Client: The target is a bacterial SnoaL-like domain-containing protein: MTSKTPAAEPNDLGKYFIERANAGDVDGLVALYEPDAVLAFPPGNLATGHAEIREVYEQFLAAAPVLTPGRQHPVLVSNDLALTASTLTTGEVAVEIARRQPDGTWLWTLDQPVLIP

The starting nanobody is: EVQLVESGGGLVKPGGSLRLSCAASGFKLFFYVMAWFRQAPGKEREFVSKIEFLYLPEYADSVKGRFTISRDNAKNSLYLQMNSLRAEDTAVYYCARQKGARSPGDYIWGQGTLVTVSS

Co-folded model of the target and the binder:
Amino acid sequence: MTSKTPAAEPNDLGKYFIERANAGDVDGLVALYEPDAVLAFPPGNLATGHAEIREVYEQFLAAAPVLTPGRQHPVLVSNDLALTASTLTTGEVAVEIARRQPDGTWLWTLDQPVLIP
Amino acid sequence: EVQLVESGGGLVKPGGSLRLSCAASGFKLFFYVMAWFRQAPGKEREFVSKIEFLYLPEYADSVKGRFTISRDNAKNSLYLQMNSLRAEDTAVYYCARQKGARSPGDYIWGQGTLVTVSS
């Protein structure tokens, strides 16, 4: 079963990411992104669009990761864009730009999950 | 098919340096726990160093300050820089990948590369 619950607020995206990654739900992970989104993951690799993002997450989930929520920073919102950021327990920083959709929900359009490699 | 191929072993004098390489294929190295182990003649295989997705590298006490683990994600390769080598570092060195985050202690192994530290 693939979770497709839309993000009502920008920080819902990070919460759903953790839940869906731990559940092995690749379709649910891809659904967090706009169709033309850019993901910089793993370090040194750019994935553009759902097909390439899916390929990255298929490889990531093959390692069967167990993710713990980090500390989410206050969201910065300007018009239809939001900057979301989390600091993991290891000190790594993830940063994303989310965009408000016509229905008022949010999707990631830019994602840099390992800001300092 | 998952493969790990070590290279860079050889004969070196005490105090010398070697850099070991491990070329990984069939998986993205960054997503896994990657490690170096070594096995001296007549001894059990022992941990040397590991590098993990989100954590600082770890080292066995016997090699701290002398050995450095690193990776190059673009080349999908793991490295071990070994400095200030000692006779007791003589061993076959193995590149290893943890099978998965839910299988700690279970590894996929390379074939090994021999390091001999001798006068």
């Amino acid at each position: 079963m693939t979770s497709k619950t839309p993000a009502a607020e920008p920080n819902d995206l990070g919460k759903y990411f953790i839940e869906r990654a731990n559940a092995g739900d690749v379709d649910g992970l891809v659904a967090l992104y706009e169709p033309d989104a850019v993901l910089a993951f793993p370090p040194g690799n750019l994935a553009t669009g759902h097909a390439e993002i899916r390929e990255v997450y298929e490889q990531f989930l093959a390692a069967a990761p167990v993710l713990t929520p980090g500390r989410q920073h206050p969201v910065l919102v300007s018009n239809d864009l939001a900057l979301t950021a989390s600091t993991l327990t290891t000190g790594e920083v993830a940063v994303e730009i989310a965009r408000r959709q016509p229905d008022g929900t949010w999707l990631w359009t830019l994602d840099q999950p390992v800001l300092i490699p | 098919e998952v493969q790990l191929v070590e290279s860079g072993g050889g004969l070196v004098k005490p105090g010398g340096s070697l850099r070991l390489s491990c070329a990984a294929s069939g998986f993205k190295l960054f997503f896994y726990v990657m490690a170096w182990f070594r096995q001296a003649p007549g001894k059990e295989r022992e941990f040397v160093s590991k590098i993990e997705f989100l954590y600082l590298p770890e080292y066995a006490d016997s090699v701290k300050g002398r050995f450095t683990i690193s990776r190059d994600n673009a080349k999908n390769s793991l490295y071990l820089q070994m400095n200030s080598l000692r006779a007791e570092d003589t061993a076959v060195y193995y590149c290893a990948r943890q099978k998965g985050a839910r299988s700690p202690g279970d590894y996929i192994w390379g074939q090994g590369t021999l390091v001999t530290v001798s006068s």

Consultant: All structures and binding effects discussed here are predictions, not measurements.

Client: Numbering sequentially along each chain, the first candidate is Y32->R in the binder's CDR1. The tyrosine rests against target A63. What happens?

Consultant: It is predicted to bind more weakly than the start, and no reliable pose emerges. A flexible, charged arginine probably covers the small, nonpolar alanine less well than a ring does.

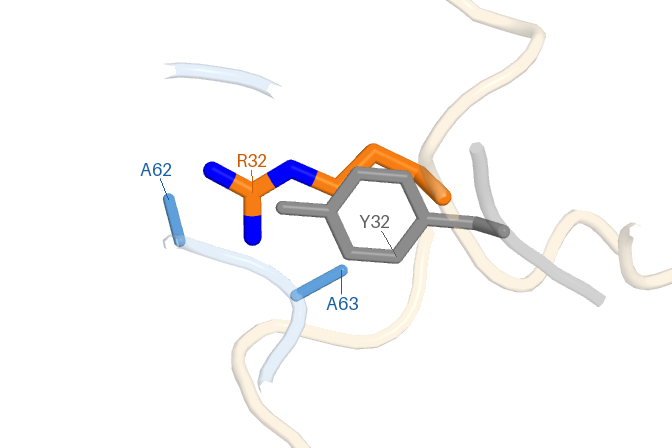
Y32->R beside target A62 and A63, with the old side chain gray, the new one orange and target residues blue. Only one of the repeated predictions is pictured each time, with dashes for its possible hydrogen bonds; the text follows the consensus of the predictions, so the two can differ.

Client: What about F30->L in CDR1? The phenylalanine lies against target F41, P42 and P43.

Consultant: This candidate is predicted to bind more weakly than the start. Its placement is uncertain, but branched leucine may miss the stacking that a flat ring offers to prolines and another aromatic.

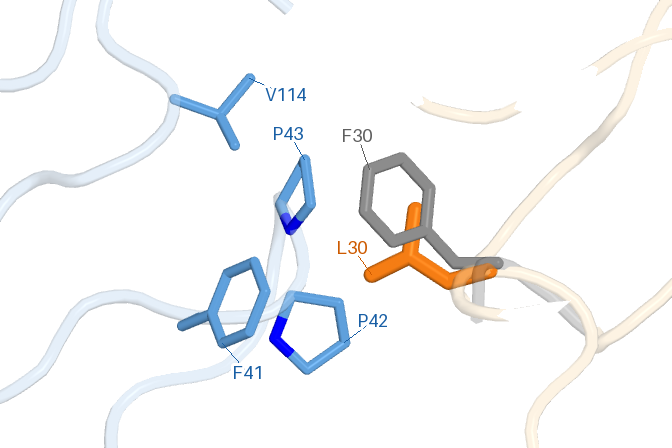
F30->L, overlaid on the earlier design's pose, near target F41, P42 and P43.

Client: Suppose F31->V, L54->Y, A101->F and R102->K come together. Binder F31 touches target F41, P42, Q59 and F60, while L54 in CDR2 meets target L88, T90 and E92. In CDR3, A101 and R102 hydrogen-bond to the target backbone from A63 to P65.

Consultant: The combination is predicted to bind much more weakly, so the start remains the best design so far. With all three loops changed and no dependable pose, no single mutation can be blamed.

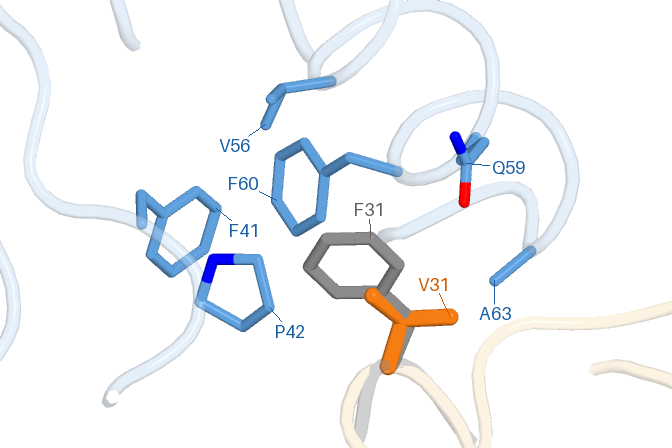
F31->V, overlaid on the earlier design's pose, among target F41, P42, Q59 and F60.

Client: And K28->I in CDR1, where the lysine contacts target Q59?

Consultant: That is predicted to bind more tightly and becomes the best design so far. I28 keeps target Q59 and adds P42, whose nonpolar ring plausibly suits isoleucine better than a charged lysine. Elsewhere, binder F53 trades target F60 for V114, and binder L54 stops packing against target T90.

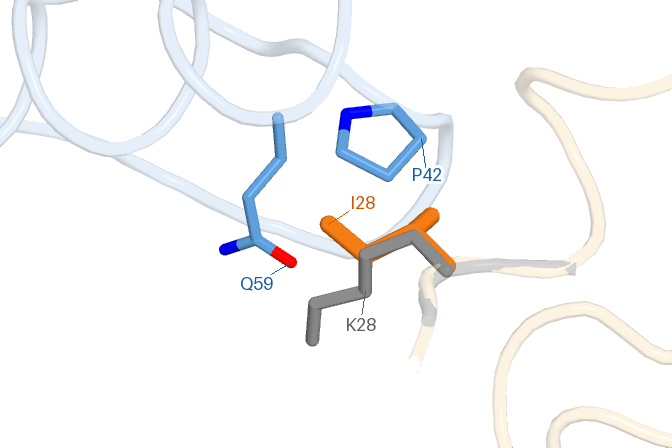
K28->I beside target P42 and Q59.

Client: With I28 carried forward, how does F30->M fare? Here the ring sits against target P42 and P43.

Consultant: It is predicted to bind much more weakly than the best design so far, and its position on the target is unresolved. Methionine, like leucine, is nonpolar but has no ring, suggesting that hydrophobicity alone is insufficient here.

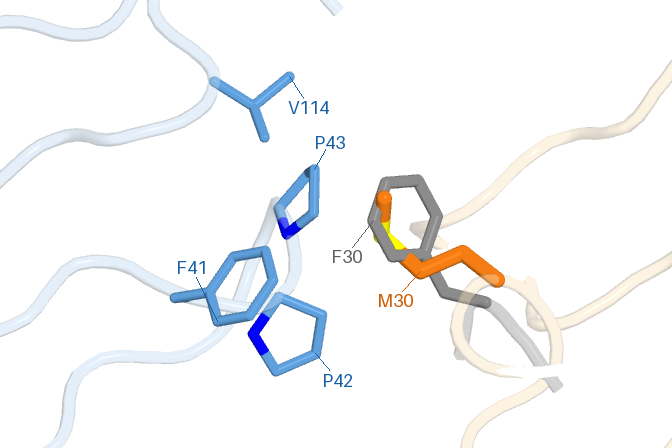
F30->M near target F41, P42 and P43.

Client: What does Y32->I do, replacing the tyrosine that covers target A63?

Consultant: The nanobody is predicted to bind more weakly. I32 only grazes target A63, probably because it is shorter. Binder A101 loses its backbone hydrogen bond to target A63, binder R102 loses its bond to target N22, and binder L54 leaves target L88. New packing elsewhere, including binder F31 against target V56, apparently does not compensate.

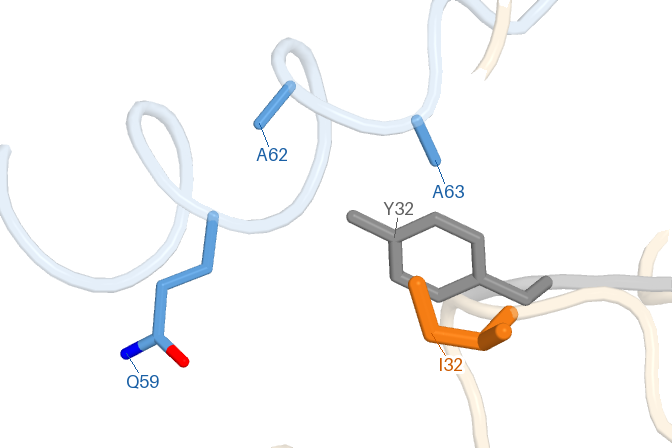
Y32->I beside target Q59, A62 and A63.

Client: Consider I28->E, F30->R, L54->P and R102->G. On the target, the isoleucine touches P42 and Q59, the phenylalanine P42 and P43, and the leucine L88. The arginine bonds to the backbone of target N22, A64 and P65.

Consultant: Together they are predicted to bind much more weakly, with no trustworthy pose. Charges beside the target's prolines, a constrained CDR2 backbone and removal of the arginine side chain could each contribute.

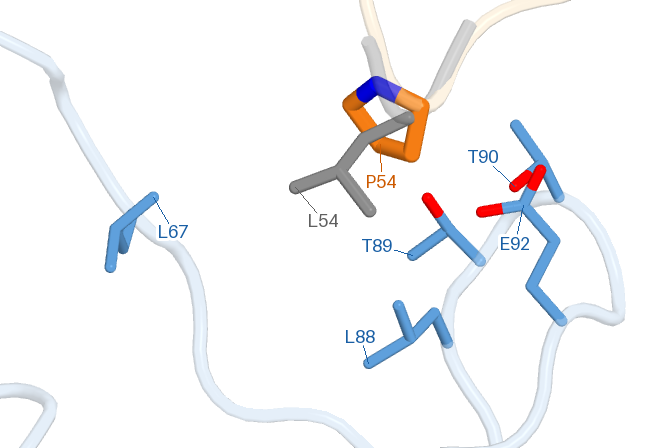
L54->P, overlaid on the earlier design's pose, near target L88, T90 and E92.

Client: What about F31->V alone? That ring nestles among target F41, P42, Q59 and F60.

Consultant: Even alone, it is predicted to bind much more weakly. The new contacts cannot be assigned, but valine is probably too small to fill the space between the target's aromatic rings.

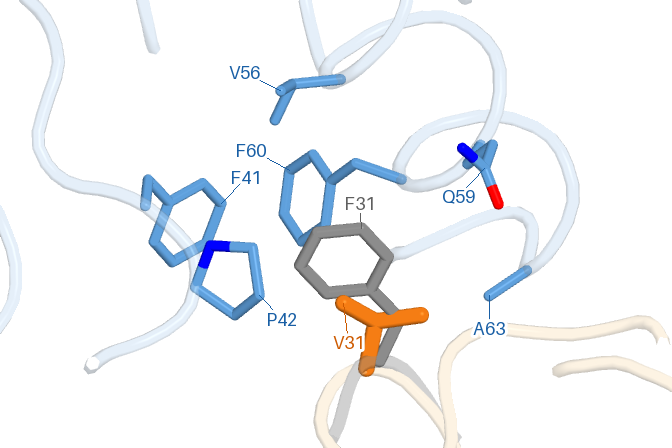
F31->V, overlaid on the earlier design's pose, with target F41, P42, Q59 and F60.

Client: Another candidate combines I28->T with Q98->R, G100->S and R102->K in CDR3. Binder I28 meets target P42 and Q59, binder Q98 has no consistent partner, and binder G100 brushes target A63. Binder R102 bonds to the target backbone and lies against target A64 and V66.

Consultant: This set is predicted to bind more weakly, and no clear pose results. Threonine offers less nonpolar surface and lysine fewer hydrogen-bond donors, but their effects cannot be separated from the other mutations.

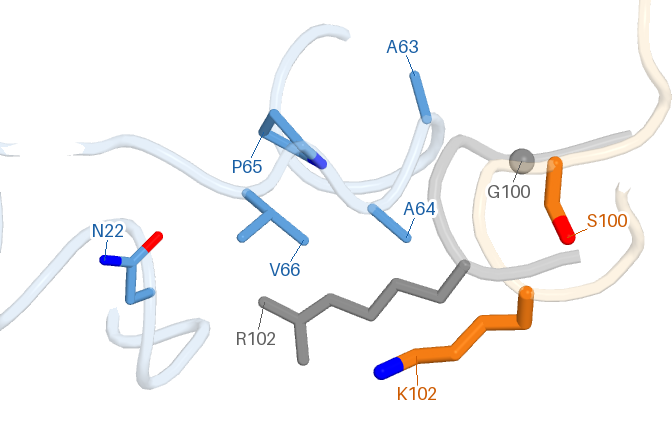
R102->K and G100->S near target N22 and A63 through V66.

Client: How about Y32->I, F53->Q, L54->N and G100->I? Binder Y32 and, faintly, G100 touch target A63. In CDR2, F53 contacts target F41 and V114, and L54 contacts target L88.

Consultant: The candidate is predicted to bind much more weakly and cannot be placed with confidence. Y32->I is already unfavorable alone; the larger drop suggests an added cost somewhere among the other mutations.

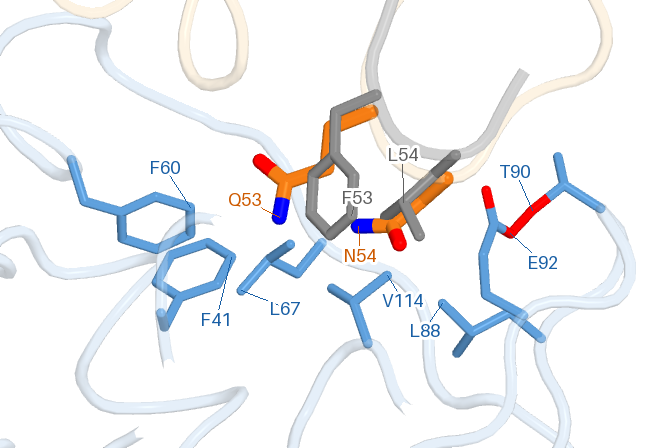
L54->N and F53->Q near target F41, L88 and V114.

Client: And R102->S alone? The arginine bonds to the backbone of target N22, A64 and P65 and rests on target A64 and V66.

Consultant: With serine, the design is predicted to bind more weakly. S102 makes no lasting contact, and neighboring A101 loses its backbone bond to target A63. Arginine's reach may help hold this part of CDR3 in place.

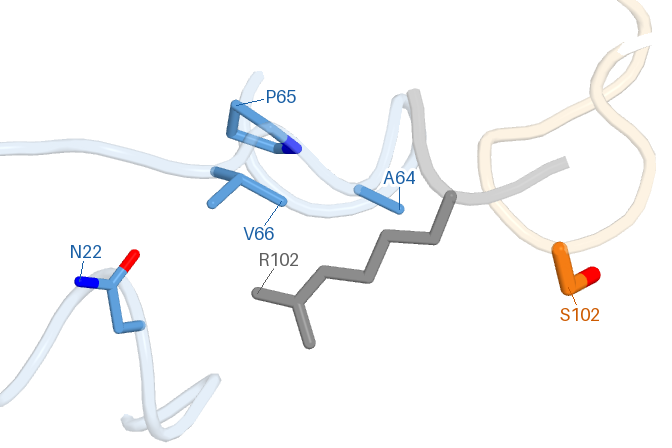
R102->S with target N22, A64, P65 and V66.

Client: What if F31->M replaces the ring that meets target F41, P42, Q59 and F60?

Consultant: It is predicted to bind much more weakly, without a settled pose. Methionine is longer than valine, so the missing feature is probably a rigid aromatic face as well as size.

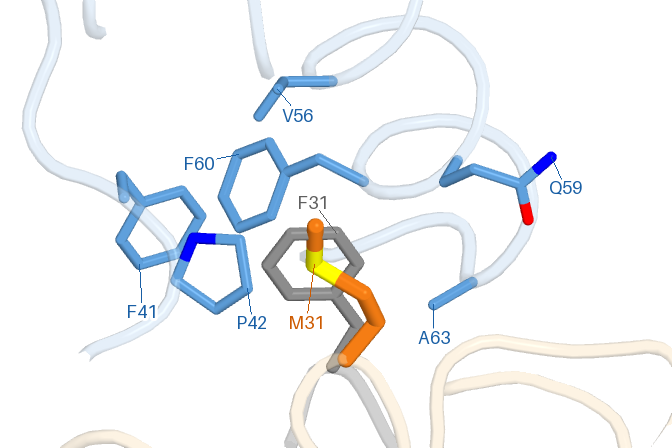
F31->M among target F41, P42, Q59 and F60.

Client: Take F30->Y, Y55->E, A101->G and R102->K. Binder F30 covers target P42 and P43, and Y55 in CDR2 skims target T90. Binder A101 bonds to the backbone of target A63, and R102 to that of target N22, A64 and P65.

Consultant: This is predicted to bind about as tightly as the best design so far, and is not carried forward. Y30 keeps the proline contacts, E55 still skims target T90, and G101 retains the backbone bond, which needs no side chain. K102 only brushes target A64 and V66, while binder F53 shifts from target V114 to F60. The contacts do not explain why losing the arginine's bonds brings no net cost.

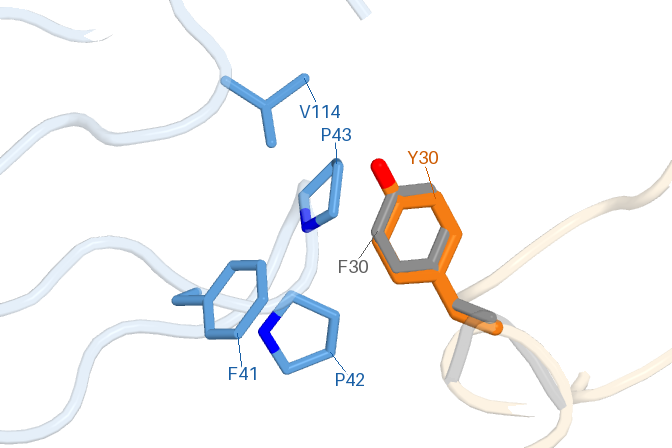
F30->Y beside target F41, P42 and P43.

Client: Does F31->Y change anything? It adds a hydroxyl to the ring surrounded by target F41, P42, Q59 and F60.

Consultant: The tyrosine version is predicted to bind more weakly, though the penalty is smaller than for valine or methionine. Its pose is uncertain. The ring probably preserves some fit, while the hydroxyl may be crowded or buried without a partner.

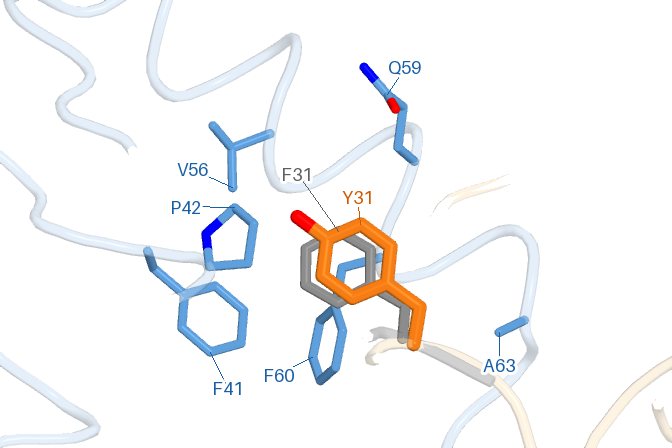
F31->Y among target F41, P42, Q59 and F60.

Client: What of F30->Y, F53->I, L54->Q and Y55->S? Binder F30 touches target P42 and P43, F53 meets target F41 and V114, L54 meets target L88, and Y55 grazes target T90.

Consultant: This candidate is predicted to bind much more tightly and becomes the best design so far. Y30 contacts target F41 as well as the prolines, I53 sits against target F60, and S55 remains marginal at target T90. Q54 lies along target L67 and L88 and hydrogen-bonds to the backbone of target T68. Glutamine may suit this spot by combining packing with a polar tip, but the gain belongs to the whole set.

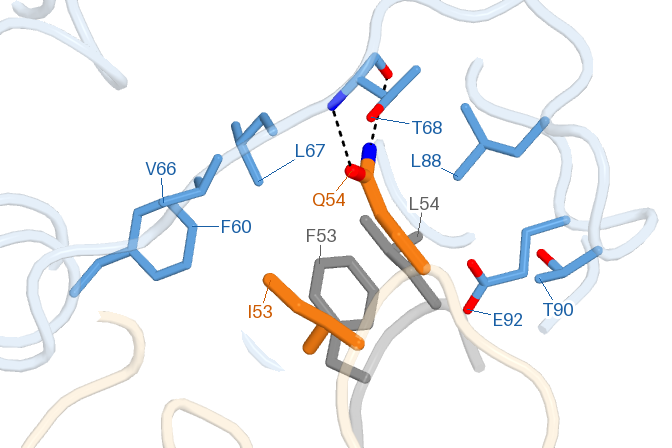
L54->Q and F53->I with target F60, L67, T68 and L88.

Client: Keeping those mutations, what does R102->T do? The arginine still bonds to target N22, A64 and P65 and leans on target A64 and V66.

Consultant: It is predicted to bind more weakly than the best design so far. T102 has no stable partner, and the backbone bond between binder A101 and target A63 disappears. Like serine, threonine seems too short to anchor the loop.

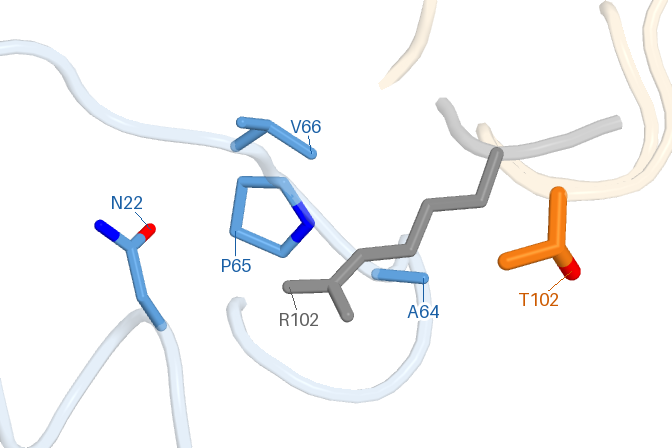
R102->T near target N22, A64, P65 and V66.

Client: And A101->Y, where the alanine makes a backbone-to-backbone hydrogen bond with target A63?

Consultant: That design is predicted to bind more tightly, so the mutation is kept. Y101 preserves the bond and adds packing against target A63 and P65, although binder L56 loses contact with target T90. The ring likely covers nonpolar surface that alanine cannot reach.

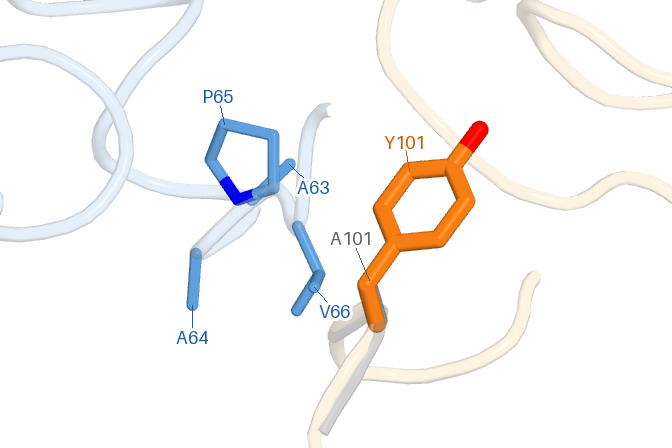
A101->Y beside target A63 through V66.

Client: With Y101 in place, how does F31->P fare? The phenylalanine still contacts target F41, P42, Q59 and F60.

Consultant: It is predicted to bind much more weakly, and no credible pose emerges. Proline removes the aromatic ring and may also distort the CDR1 backbone.

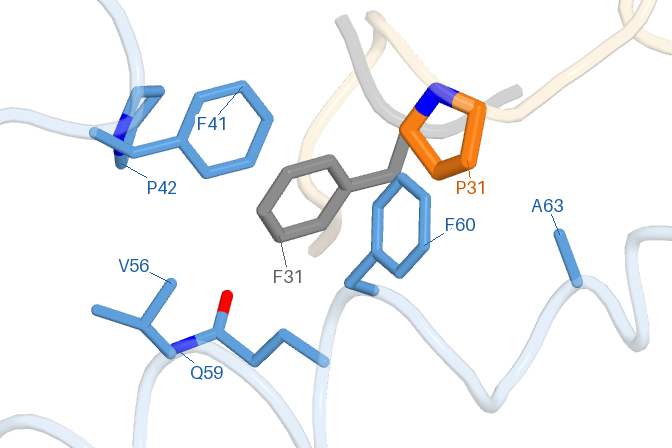
F31->P, overlaid on the earlier design's pose, among target F41, P42, Q59 and F60.

Client: Which design is best overall?

Consultant: The one carrying K28->I, F30->Y, F53->I, L54->Q, Y55->S and A101->Y. It is predicted to bind much more tightly than the start, with a confidently modelled interface.

Its sequence is: EVQLVESGGGLVKPGGSLRLSCAASGFILYFYVMAWFRQAPGKEREFVSKIEIQSLPEYADSVKGRFTISRDNAKNSLYLQMNSLRAEDTAVYYCARQKGYRSPGDYIWGQGTLVTVSS

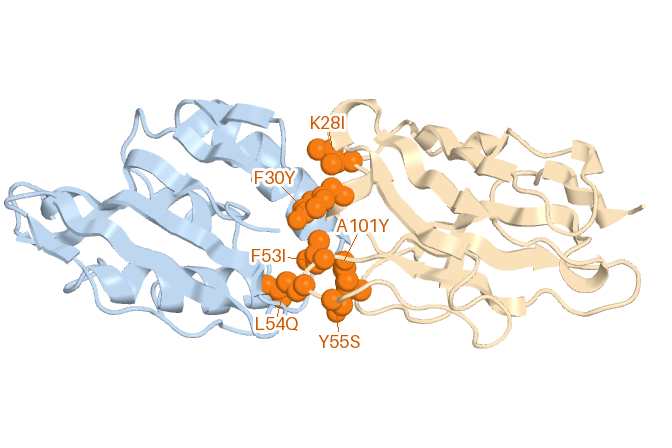
The whole final complex, with the target pale blue, the binder pale orange and side chains that differ from the start as orange spheres.

Client: What does this target want from a binder?

Consultant: The predictions favor aromatic rings in CDR1. Binder F31, among target F41, P42, Q59 and F60, outperforms every replacement tried, even tyrosine. Position 30 suits phenylalanine or tyrosine against the target's prolines, and Y32 covers target A63. At position 28, near target Q59, isoleucine is preferred to lysine.

In CDR2, they favor I53 against target F60 and Q54 reaching the backbone of target T68, though these are supported only as a group with Y30 and S55. Position 55 makes little contact. In CDR3, they favor Y101 and R102, which combine packing with hydrogen bonds to the target backbone around A63 to V66.

The predictions argue against removing the rings at binder positions 30, 31 and 32, or shortening R102 to serine or threonine. Lysine at 102 breaks even in just one combination, so arginine remains the better-supported choice.